Interviewer: The target is a bacterial RES domain-containing protein, or possibly one domain of it: MGEVWSRVSGSFYRAVNPAHQDAALRGSRLAGRYSKPNQRTLYLSSSPEGVDAAMIAHAQGRVDELVLLKFHVEAHNIVDLRDPAVLLVAGVNLAEAVAPWQDIVKNGGEPASWKVRRLEGLGATGLIDPSRKRPGRWHLTLFRWNSADAPRVALD

The starting binder is a nanobody, numbered sequentially along its chain: QVKLEESGGGLVQAGGSLRLSCAASGRTFSLFDMGWFRQTPGKERELVAAIILGSGVTHYADSVKGRFTISRDNAKSTVYLQMNSLKPEDTAVYYCAANGYSDLSEYWGPGTQVTVSS

Folding the sequences together gives this model.
Amino acid sequence: MGEVWSRVSGSFYRAVNPAHQDAALRGSRLAGRYSKPNQRTLYLSSSPEGVDAAMIAHAQGRVDELVLLKFHVEAHNIVDLRDPAVLLVAGVNLAEAVAPWQDIVKNGGEPASWKVRRLEGLGATGLIDPSRKRPGRWHLTLFRWNSADAPRVALD
Amino acid sequence: QVKLEESGGGLVQAGGSLRLSCAASGRTFSLFDMGWFRQTPGKERELVAAIILGSGVTHYADSVKGRFTISRDNAKSTVYLQMNSLKPEDTAVYYCAANGYSDLSEYWGPGTQVTVSS
Repeated sequence: MGEVWSRVSGSFYRAVNPAHQDAALRGSRLAGRYSKPNQRTLYLSSSPEGVDAAMIAHAQGRVDELVLLKFHVEAHNIVDLRDPAVLLVAGVNLAEAVAPWQDIVKNGGEPASWKVRRLEGLGATGLIDPSRKRPGRWHLTLFRWNSADAPRVALD
Repeated sequence: QVKLEESGGGLVQAGGSLRLSCAASGRTFSLFDMGWFRQTPGKERELVAAIILGSGVTHYADSVKGRFTISRDNAKSTVYLQMNSLKPEDTAVYYCAANGYSDLSEYWGPGTQVTVSS
């Protein structure tokens, strides 16, 4: 009904072990910002810099244990949490969505960001949130991909 | 710069037990959770079990619940998968995986074969 949906087309980035590049599109089934364990989720960055995990080294392929992969993505039904009008319609509190989540999960709690996943039940195939570490950059999180009526993700 | 290395795979008869180990080395303080996946030819990898390293909270696939137990030894940066009451359908390559505190990085081991004969 409301126009909360966005389309995304472009290049996105994810780091993986060199030995397992073929598994890069499997997605995460471990806990993440918008995923409980076993909620299949693909986390992508809009920029190579946004992929830098715990390393001071840049994501230009100089991370010792990881290779930066570039994907082409064509997606629809994406909820863009950077847009205040979308936040209002979707009922999402951005501060809660981007708040630190790891310590809460580490201590056995449920971070507020997990509640954002309800958007999948409303028809979202993914979401965009702003990068806290890289102003002007953003992340793309996909709840499903490469299936019928889902976003397309291909290695460039 | 984290390396994961699985061990403990092999051939076992149905009804038997096997214990897999995954040792993490390098910057292991940066790891948030670890888990075990398995893959048979022609199928996607499936999650078997996962553990949050800090809290010890676990998750299991329905197909292994009650038979498999994941555990951790944080002092050794190692997780274990105790596999009991093994069935031929548990035959697969088992991979250890870990996420860092960033959602955008993941680590995988090279895998270890488990073969359950009837």

What is the site like?

Designer: It spans target strands around R14 and Y43, a loop around L30, and a helix bearing Q102, V105 and K106. All structures and binding changes here are computational predictions, not observations. Each step makes swaps in the reference, the best binder so far, whose starting version has no reliable placement on the target.

Interviewer: What does Y101K+L104Q do in CDR3?

Designer: It is predicted to be harmful, so the start remains the reference. The swaps trade an aromatic ring and a hydrophobic branch for polar side chains, but neither design docks convincingly, leaving no contacts to explain the loss.

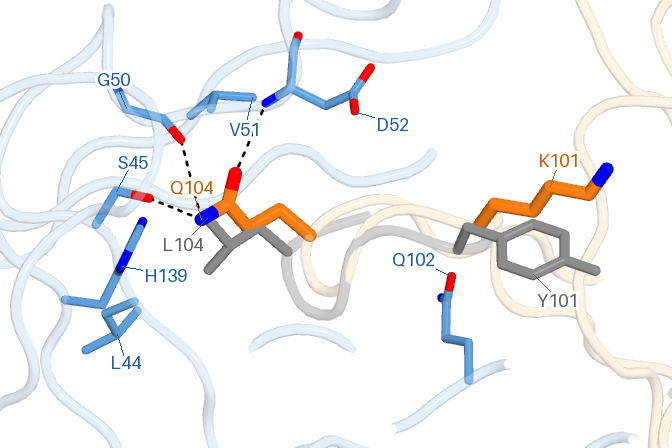
Y101K+L104Q near target L44, V51 and Q102, with old side chains gray, new ones orange and target residues blue. Here and below, any dashes link polar atoms that lie close in one sampled model; the text goes by what most predictions agree on, which may be fewer bonds.

Interviewer: And D33E+M34S in CDR1, with S105A in CDR3?

Designer: That is expected to be a much stronger binder and becomes the reference. A defined pose appears. Binder E33 rests against target L30 and A31, hydrogen-bonding to A31's backbone, while S34 grazes L30. Binder A105 meets target A15 and M55. Glutamate's extra reach may matter, but no swap is isolated.

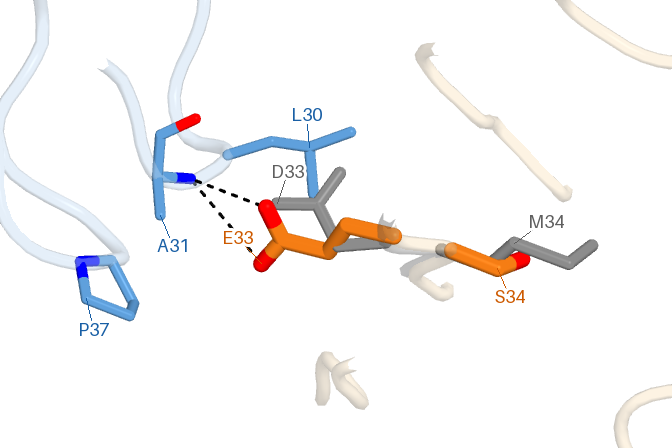
D33E+M34S beside target L30, A31 and P37.

Interviewer: What about F32W+Y101R+L104I?

Designer: The combination is predicted to be very harmful and is dropped. In the reference, binder F32 lies against target W101, Q102 and V105, binder Y101 contacts Q102, and binder L104 nestles among target Y43, L44, S45 and V51. The variant has no dependable pose. Tryptophan's bulk or arginine's charge could be responsible.

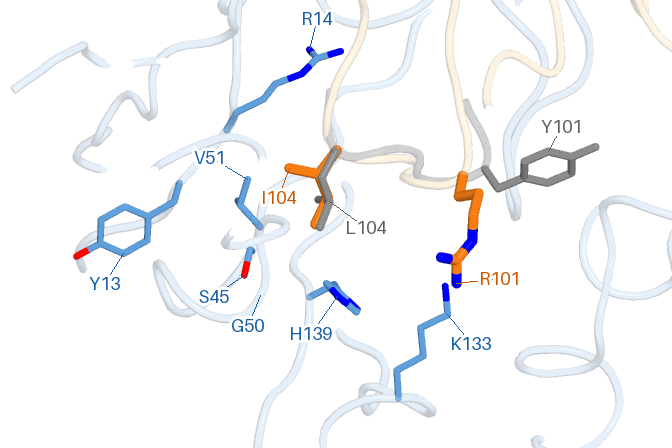
L104I+Y101R near target R14, V51 and K133.

Interviewer: How does E33W+A98V fare?

Designer: A far weaker binder is expected, so the reference stays. Binder E33 and, lightly, CDR3's A98 both touch target L30. With both enlarged, the docking becomes uncertain, perhaps from crowding or from losing the carboxylate that bonds to target A31.

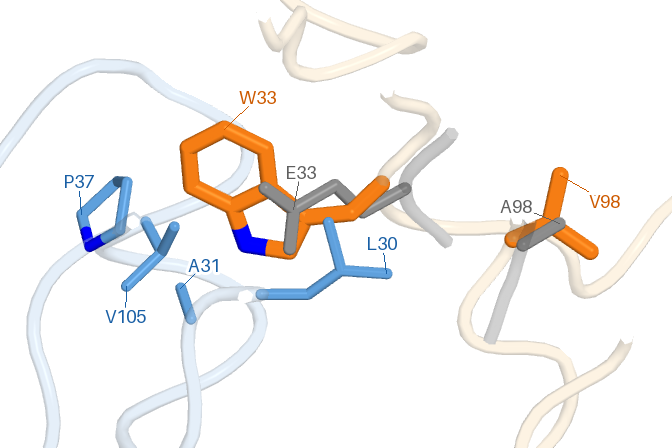
E33W+A98V near target L30, A31 and V105.

Interviewer: Suppose G54E+S55N in CDR2 comes with A105P?

Designer: It is predicted to be harmless, with no real gain, and is not kept. Binder E54 forms a salt bridge with target K106, which glycine only brushed, and N55 retains serine's bond to that lysine's backbone. Binder P105 keeps target A15 and exchanges M55 for V16. The pose shifts, and losses elsewhere, including binder H59's contact with target P37, may offset the gains.

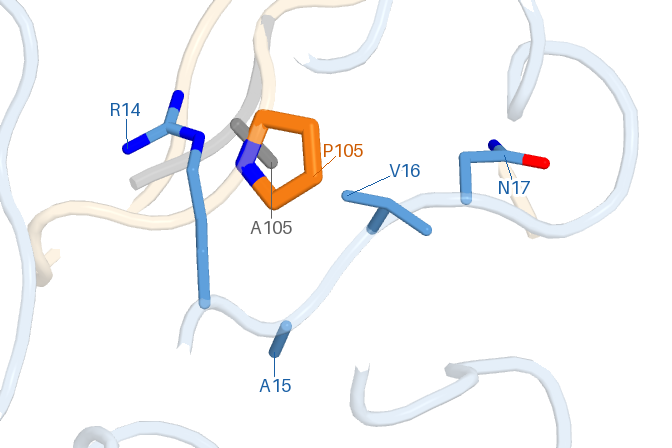
A105P near target A15 and V16, with the old binder laid onto the new pose.

Interviewer: What happens with F32V+G54R+E106P?

Designer: These swaps are predicted to be very harmful and are discarded. No trustworthy pose remains. Proline cannot reproduce binder E106's salt bridge with target R14 or its side-chain hydrogen bonding near S28. Valine offers the target helix less surface than phenylalanine, and arginine may repel target K106.

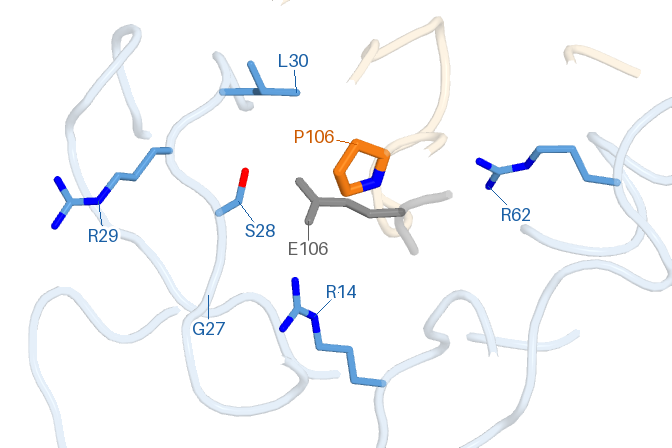
E106P near target R14, S28 and R29.

Interviewer: And F32T+G35Y, both in CDR1?

Designer: Expect a much weaker binder; the reference holds. The model cannot place this variant reliably. Threonine removes the ring lying against target W101 and V105, while tyrosine adds bulk where glycine skims target L30. Either could spoil the fit.

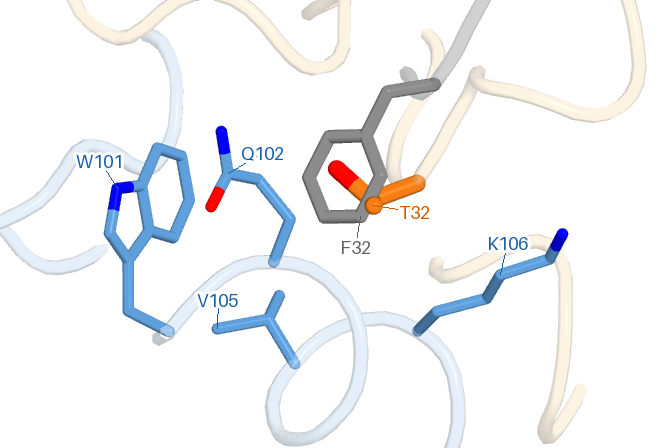
F32T beside target W101, Q102, V105 and K106.

Interviewer: What comes of S102E+D103S+L104I in CDR3?

Designer: The set is predicted to be harmless but no improvement, so it is left behind. Binder E102 gives up target M55 for a salt bridge with R33 and contact with H139. Binder S103 keeps the backbone bond to target R14 but loses aspartate's bond to R33. I104 preserves leucine's contacts and adds target R14 and H139, so isoleucine appears to fit, at least in this company.

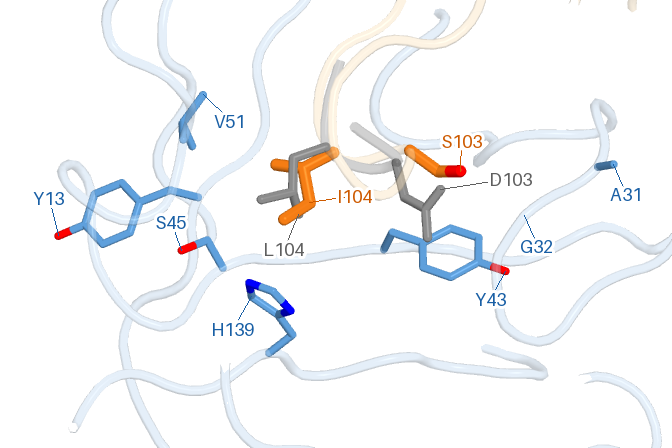
L104I+D103S near target Y43, S45, V51 and H139.

Interviewer: How about E33D+L104V?

Designer: That pair is predicted to be very harmful and is rejected. Each side chain shortens by one carbon. Binder D33 still hydrogen-bonds to target A31 but no longer nestles against it. V104 keeps the backbone pairing with target A15 but loses S45. The hydrogen bonds survive, so looser packing is a plausible cause.

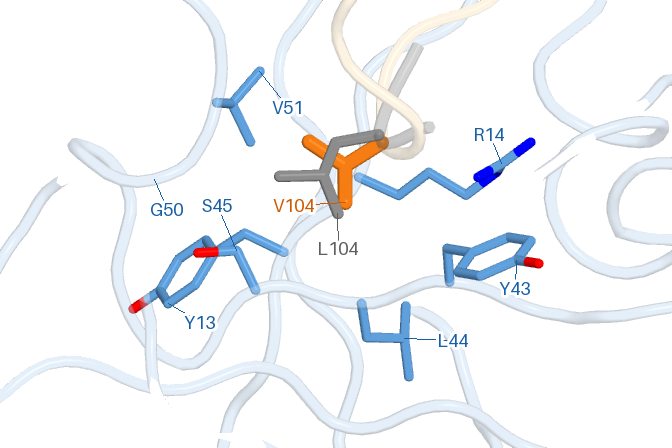
L104V beside target Y43, L44, S45 and V51.

Interviewer: What does S55Y+Y101E bring?

Designer: A much stronger binder is expected, and it becomes the reference. Binder Y55 leans on target N107, abandoning serine's bond to K106. Binder E101 only grazes target Q102 and K133, losing the backbone bond to Q102. These contacts do not explain the gain, although a negative charge near K133 could help.

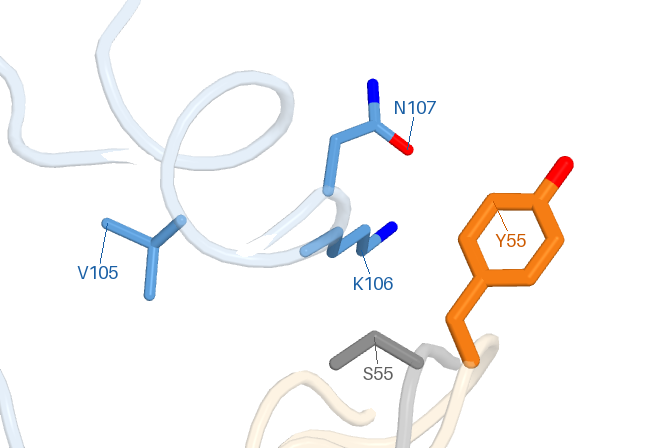
S55Y near target V105, K106 and N107.

Interviewer: And E33F with V57Y+H59V in CDR2?

Designer: It is predicted to be very harmful and is not adopted. The nanobody docks differently. Binder F33 leaves target L30 and A31 for A95, V98, A99 and P100. Binder Y57 reaches target L94, and V59 trades target P37 and N38 for A95. The added hydrophobic surface seems a poor substitute for the original loop contacts.

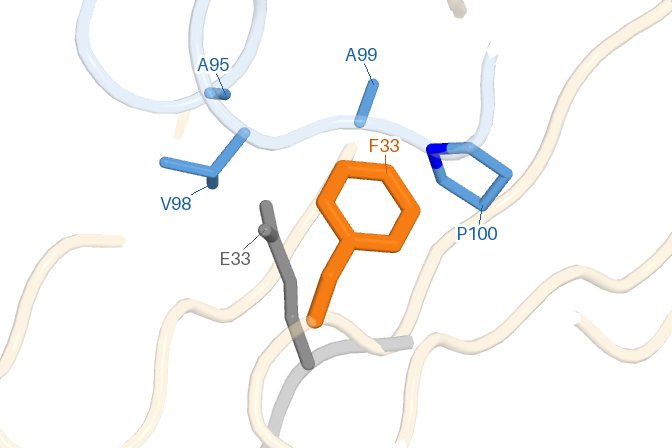
E33F near target A95, V98, A99 and P100, with the old binder laid onto the new pose.

Interviewer: Where does F32E+V57H lead?

Designer: To what is expected to be a weaker binder, so the reference stands. Binder E32 makes no lasting contact where phenylalanine covered target W101, Q102, V105 and K106. H57, like valine, is peripheral. Binder E33 also moves from target L30 toward W101 and Q102. A carboxylate probably suits this largely hydrophobic patch poorly.

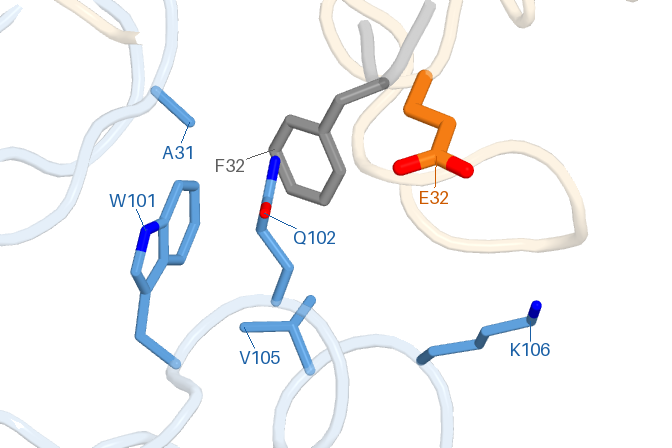
F32E near target W101, Q102 and V105.

Interviewer: What of E33I+E101S+A105S?

Designer: The prediction is very harmful, and the swaps are dropped. Binder I33 still touches target L30 but cannot donate or accept a side-chain hydrogen bond, and loses A31. S101 loses the faint contact with target K133, while S105 settles against target A15. Binder E44's salt bridge with target R26 also disappears. Losing these polar links may explain the decline.

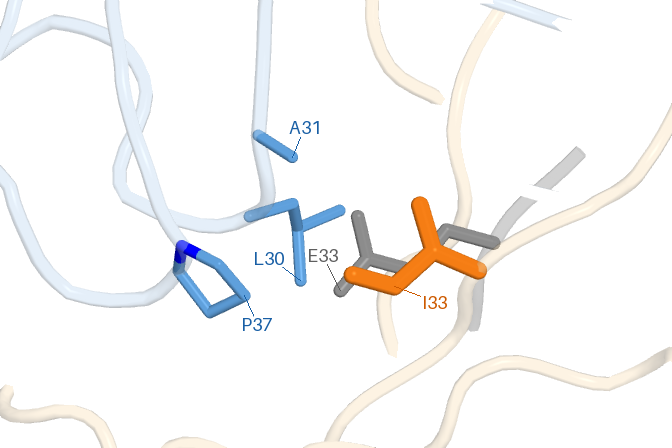
E33I beside target L30, A31 and P37.

Interviewer: And Y55S+N99K?

Designer: This is predicted to be helpful and becomes the reference. Binder S55 regains its bond to the backbone of target K106. CDR3's K99, like asparagine, touches target L30 and bonds to A31's backbone. Either swap could contribute, but serine's return suggests tyrosine is not essential to the earlier gain.

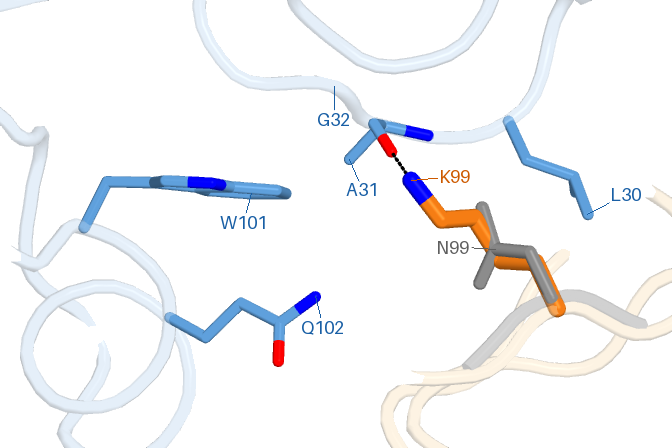
N99K near target L30, A31 and G32.

Interviewer: What does S55T+E101F+E106K do?

Designer: It is expected to be a far weaker binder and is set aside. In the reference, binder E101 and E106 form salt bridges with target K133 and R14, respectively. Phenylalanine removes one charge, lysine reverses the other, and threonine adds a branch beside target K106. No credible pose survives, plausibly because the charges no longer match.

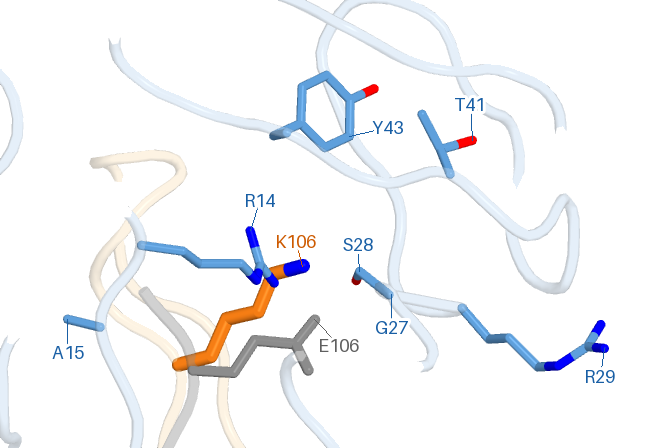
E106K near target R14, A15 and S28, with the variant laid onto the earlier design's pose.

Interviewer: Which design comes out best?

Designer: The one carrying D33E+M34S+N99K+Y101E+S105A, expected to be a much stronger binder than the start, with a confidently modelled interface: QVKLEESGGGLVQAGGSLRLSCAASGRTFSLFESGWFRQTPGKERELVAAIILGSGVTHYADSVKGRFTISRDNAKSTVYLQMNSLKPEDTAVYYCAAKGESDLAEYWGPGTQVTVSS

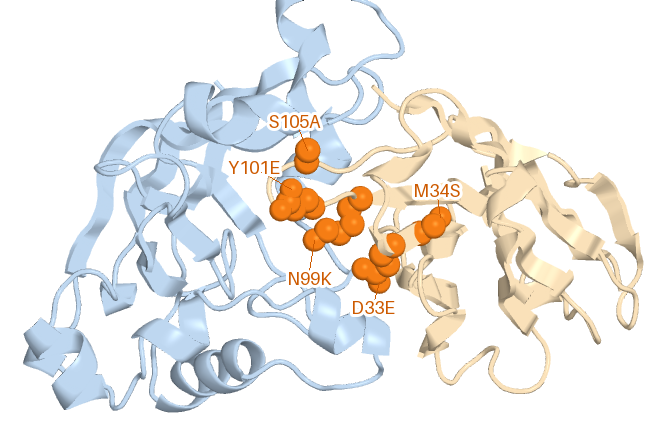
The whole final complex, with the target pale blue, the binder pale orange and side chains that differ from the start as orange spheres.

Interviewer: So what does this target want?

Designer: The predictions favor binder F32 against the target's W101 and V105 patch, and leucine, or possibly isoleucine, at 104 against target Y43, L44 and V51, with its backbone paired to A15. Binder E33 and K99 hold the target loop at L30 and A31, while a small polar residue at 55 bonds to target K106's backbone. Binder glutamates at 44, 101 and 106 complement target R26, K133 and R14.

Because the swaps come in groups, individual blame is uncertain. Still, the predictions argue against replacing F32, putting hydrophobic residues at 33, shortening 33 and 104 together, or removing the negative charges that face the target's basic side chains.